A surface of strands and loops that mixes acidic, basic and hydrophobic groups poses a problem of compensation, because every polar group a binder covers gives up water and needs a new partner. The site studied here was such a surface, on small ribosomal subunit protein eS6 from Thermoplasma volcanium, and the binder was an antibody Fv. Structures and outcomes alike were computed, with a prediction rather than an assay deciding each comparison.

Target sequence: MANSLAIIADPKTGKTYKREIPSERMSSLIGRKIGEEVDGVFFDLVGYKMKITGGSSVDGFAMRPDLQTQGKKQILVKYTSGYRGKNGIRKRITARGSIIGSDITQINLKITQYGPTPIEEKKDDQQA

Starting Fv: VH: EVQLVQSGAEVKKPGSSVKVSCKASGGTFSNFGVSWVRQAPGQGLEWMGVIITILGTANYAQKFQGRVTITADESTSTAYMELSSLRSEDTAVYYCARRNRDSSALYYWGQGTLVTVSS VL: NFMLTQPHSVSESPGKTVTISCTRSSGDIRGSAVQWYQQRPGSAPTTVIYEDDNRPSGVPDRFSGSIDSSSNSASLTISGLKTEDEADYYCQSSDSYHRTKVFGGGTKLTVL

Residues were numbered sequentially along each chain. Each design was made from, and compared with, the best one so far, termed the working design.

The first design carried heavy-chain R99->S in CDR-H3. The arginine had hydrogen-bonded to the backbone of target D59 and G60 and rested against F61. In the prediction, the mutation rendered the binder less sticky toward the target. No reliable pose emerged, but serine was probably too short to reach the backbone that the guanidinium group had engaged.

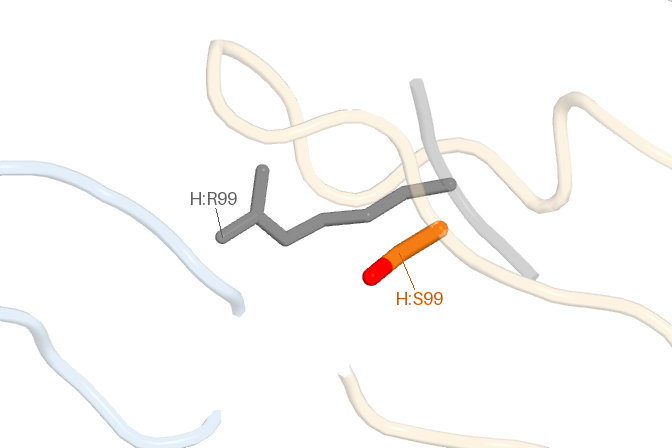
Heavy-chain R99->S, with the old binder laid onto the new pose, in the close-up colours of gray (old side chain), orange (new) and blue (target residues, here too distant to draw). Dashes in these pictures mark polar contacts in a single prediction; the discussion ignores those that don't recur across predictions.

Light-chain E51->S changed a CDR-L2 glutamate that lay against target Q74 and T94 and hydrogen-bonded to the latter. Against the target, this form was predicted to perform worse than the working design. Its placement was uncertain, although the loss suggested that a short hydroxyl side chain could not replace the longer carboxylate.

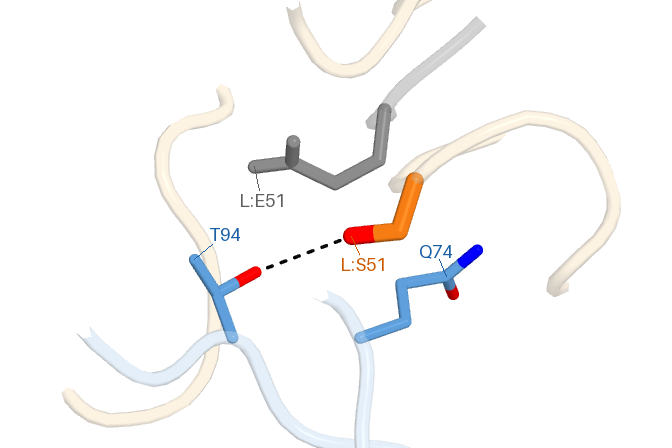
Light-chain E51->S with target Q74 and T94.

Heavy-chain L55->Y replaced a CDR-H2 leucine in contact with target Q106. The computed result: a far better binder, which became the working design. The tyrosine lay against both S56 and Q106 of the target, and its broad ring with a polar tip plausibly suited this uncharged, polar patch. Heavy-chain N31 also gained a hydrogen bond to the target G60 backbone, and heavy-chain I52 met D59 and G60, while some packing on target F61 and T94 was lost.

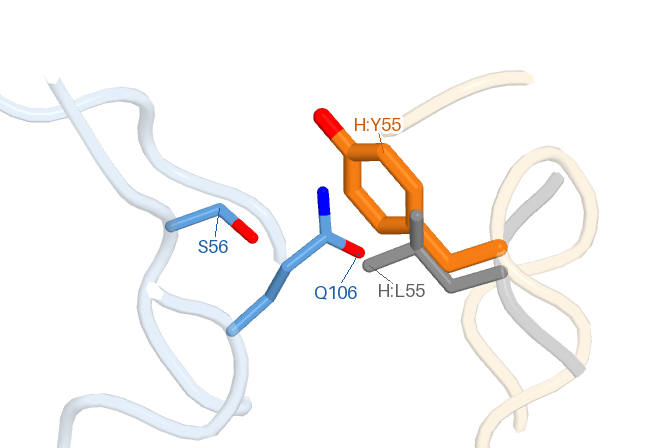
Heavy-chain L55->Y with target S56 and Q106.

Heavy-chain R101->S altered a CDR-H3 arginine that only grazed target F61 and S81. The variant was dropped, as it was predicted to bind far worse. The complex could not be modelled with confidence, and the arginine's slight contacts did not explain so large a loss.

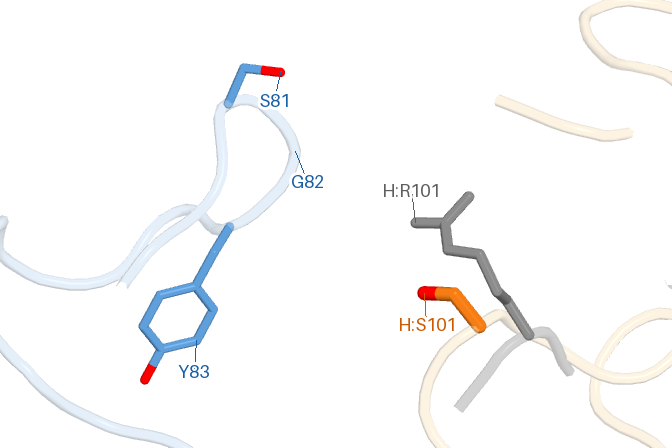
Heavy-chain R101->S with target S81, G82 and Y83.

Heavy-chain I52->Q was combined with light-chain D53->N. The CDR-H2 isoleucine had covered target V58, D59 and G60, and the CDR-L2 aspartate had formed a salt bridge with target R92. The predicted outcome for engagement of the target was a large loss, with no dependable pose. Losing the nonpolar packing, the charge pair or both could have been responsible.

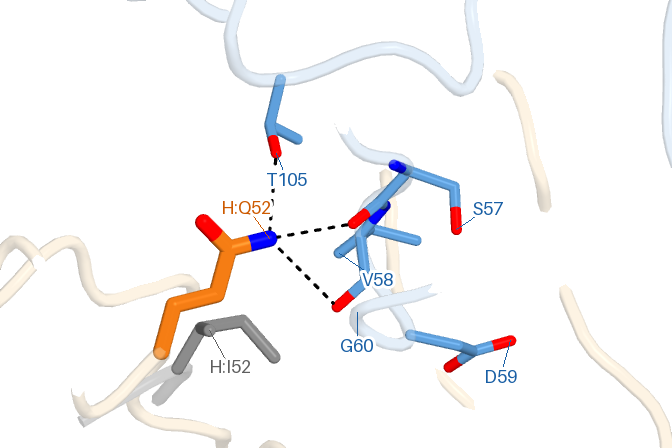
Heavy-chain I52->Q with target S57, V58, D59, G60 and T105.

Heavy-chain S104->M enlarged a CDR-H3 serine in marginal contact with target D59, F61 and K72. As modelled, it left the binder much less sticky toward the target. The new contacts could not be established, but a long nonpolar side chain may have fitted poorly beside two charged groups.

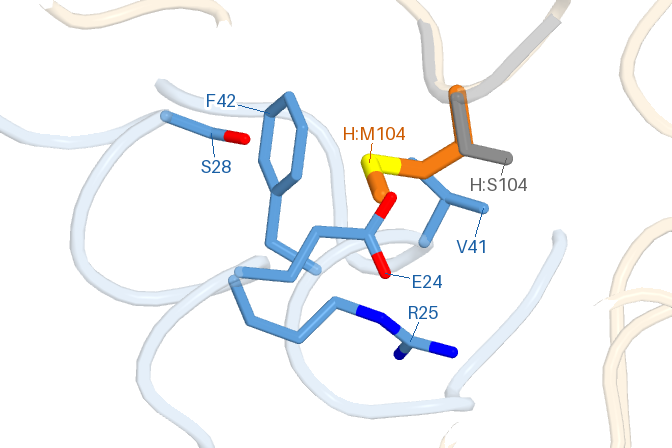
Heavy-chain S104->M, with the old binder laid onto the new pose and target E24, R25, S28, V41 and F42 drawn.

Heavy-chain D102->S replaced a CDR-H3 aspartate that paired with target K91, leaned on I93 and used its backbone to hydrogen-bond with T94. Against the target, this form was expected to perform on a par with the working design, which was retained. Serine lost the salt bridge but kept the I93 contact and the backbone bonds. Those may have mattered more than the charge, or gains elsewhere, including a hydrogen bond from heavy-chain Y55 to target S56, may have compensated.

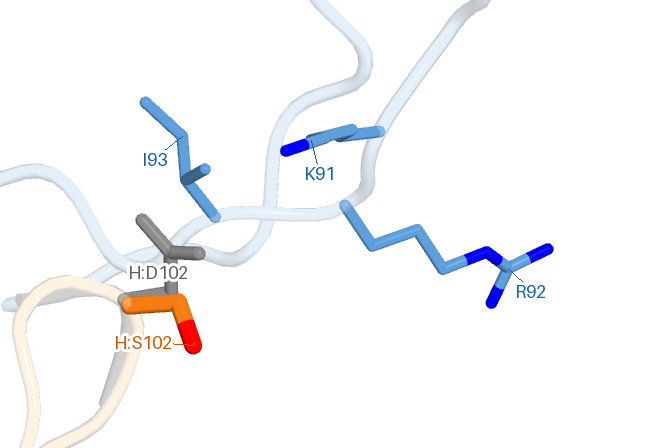
Heavy-chain D102->S with target K91, R92 and I93.

Heavy-chain R101->G removed the side chain that brushed target F61 and S81. The prediction: a far worse binder, without a trustworthy pose. Since serine and glycine both fared badly here, the arginine may have supported the shape of CDR-H3 or contributed through its charge, though the contacts established neither.

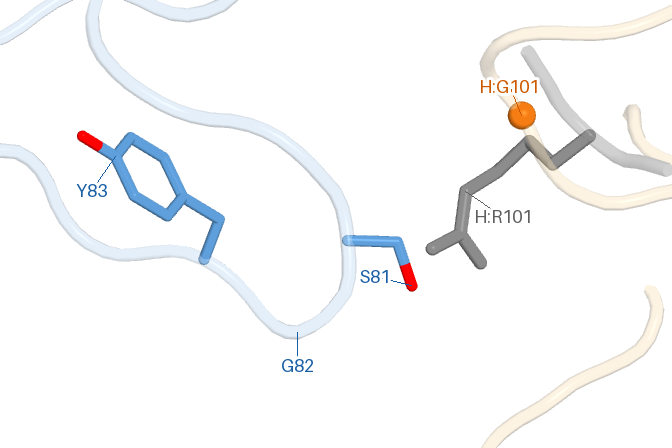
Heavy-chain R101->G with target S81, G82 and Y83.

Heavy-chain I52->K put a charge in place of the isoleucine lying over target V58, D59 and G60. This variant was set aside, with weaker predicted binding. The lysine hydrogen-bonded to target S56, T105 and the S57 backbone and packed against S57 and G60, but no longer against V58 or D59. Heavy-chain Y55 exchanged target S56 for L5, I7 and Q126, and heavy-chain N31 lost its bond to G60. The new bonds apparently did not repay the lost packing and the cost of partly burying a charge.

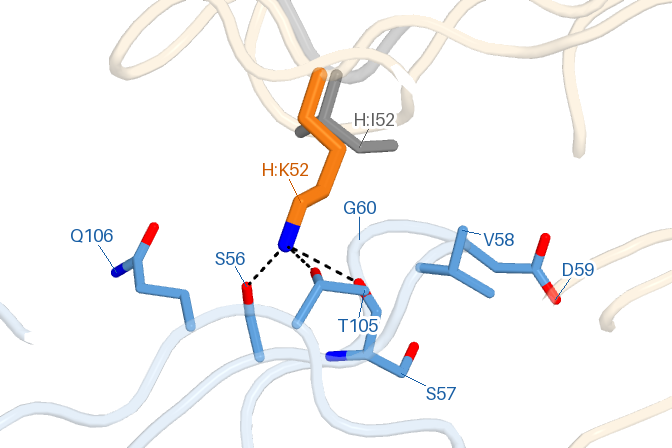
Heavy-chain I52->K with target S56 through G60, T105 and Q106.

Light-chain S96->R changed a CDR-L3 serine whose backbone hydrogen-bonded to target S102. The computed effect on target engagement was a large loss. No pose could be assigned reliably, but arginine's bulk, or its positive charge near target K72, may have been unfavorable.

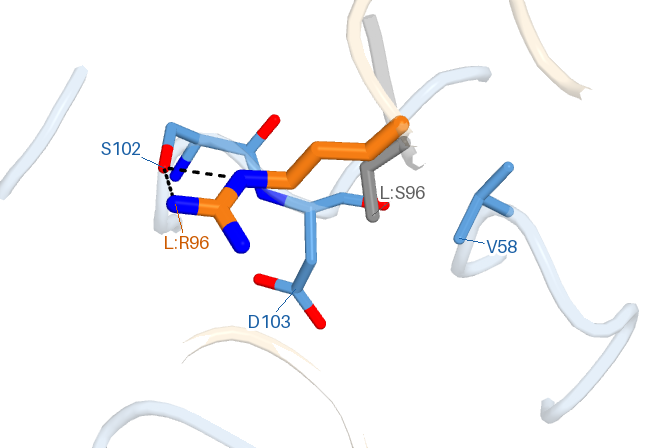
Light-chain S96->R, with the old binder laid onto the new pose and target V58, S102 and D103 drawn.

Light-chain S96->D replaced the same serine, with its backbone bond to target S102. In the prediction, it rendered the binder stickier toward the target, and it joined heavy-chain Y55 in the working design. The aspartate formed a salt bridge with target K72 and lay against D103 despite their like charges. Attraction to the lysine probably outweighed that repulsion, consistent with the opposite result for arginine.

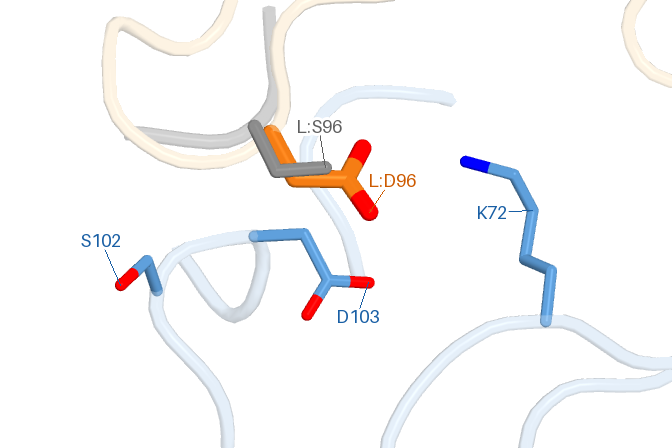
Light-chain S96->D with target K72, S102 and D103.

Heavy-chain S103->G in CDR-H3 came together with light-chain S94->D in CDR-L3. The first serine had lightly touched target F61 and T94, and the second had skimmed D59. Against the target, this form was predicted to outperform the working design, and both mutations were carried forward. The glycine kept the same faint contacts, while the aspartate formed a salt bridge with target K72, close to the like charge of D59. New hydrogen bonds joined heavy-chain G33 and S104 to target D59 and K72, respectively, and light-chain Y50 to target K91, while heavy-chain D102 lost a bond to T94. Fuller pairing of K72 was a plausible cause, but neither mutation was tested alone.

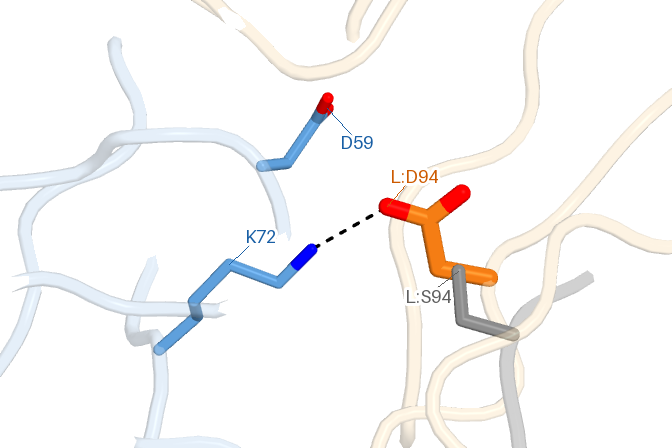
Light-chain S94->D with target D59 and K72.

Heavy-chain T57->F enlarged a CDR-H2 threonine that rested on target L5. The modelled result: no appreciable change in binding, so threonine stayed. The ring spread over target N3, S4, L5 and T105, while CDR-H3 gained contacts with S81 and F61 and lost its hydrogen bond to K72. These gains and losses may have cancelled.

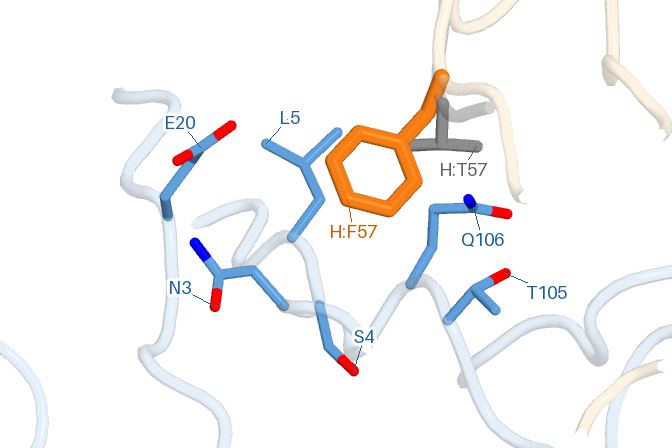
Heavy-chain T57->F with target N3, S4, L5, E20, T105 and Q106.

Heavy-chain F32->V shrank a CDR-H1 residue that scarcely reached target D59. The variant brought no clear predicted gain or loss and was not adopted. Valine only grazed target D59 and G60, suggesting a peripheral position. Among the shifts elsewhere, heavy-chain R99 gained a salt bridge with target D59, and heavy-chain D102 lost its bridge with K91.

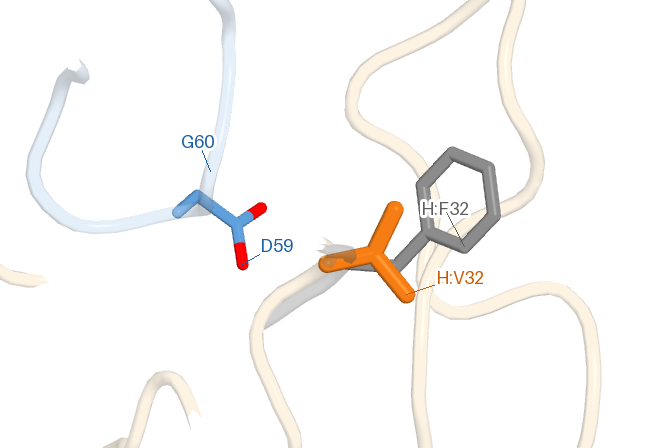
Heavy-chain F32->V with target D59 and G60.

The best design overall carried heavy-chain L55->Y and S103->G with light-chain S94->D and S96->D. Its interface was modelled confidently, and it was predicted to bind far better than the starting Fv.

Final Fv: VH: EVQLVQSGAEVKKPGSSVKVSCKASGGTFSNFGVSWVRQAPGQGLEWMGVIITIYGTANYAQKFQGRVTITADESTSTAYMELSSLRSEDTAVYYCARRNRDGSALYYWGQGTLVTVSS VL: NFMLTQPHSVSESPGKTVTISCTRSSGDIRGSAVQWYQQRPGSAPTTVIYEDDNRPSGVPDRFSGSIDSSSNSASLTISGLKTEDEADYYCQSDDDYHRTKVFGGGTKLTVL

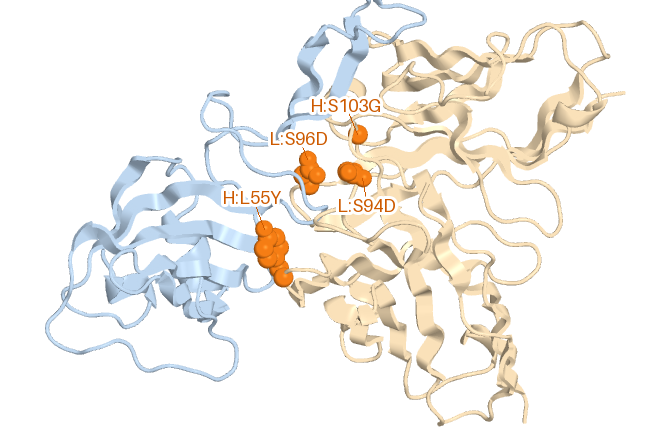
The whole final complex, with the target pale blue, the binder pale orange and the side chains that differ from the start as orange spheres.

Taken together, the predictions favored a binder that held the target's V58 to F61 loop with a nonpolar side chain at heavy-chain 52 and a backbone-binding arginine at heavy-chain 99. They also favored tyrosine at heavy-chain 55 beside target Q106, glutamate at light-chain 51 against target Q74 and T94, and arginine at heavy-chain 101 despite its sparse contacts. Target K72 was best met by acidic residues, at light-chain 96 and, in combination with heavy-chain G103, at light-chain 94. Light-chain R99, bonded to the target's N-terminal segment, S102 and I104, and light-chain K101, paired with target D59, were part of the modelled interface but went untested, and light-chain D53, paired with target R92, was never changed alone. The predictions disfavored shortening heavy-chain R99, heavy-chain R101 or light-chain E51, placing a positive charge at heavy-chain 52 or light-chain 96, and adding nonpolar bulk at heavy-chain 104.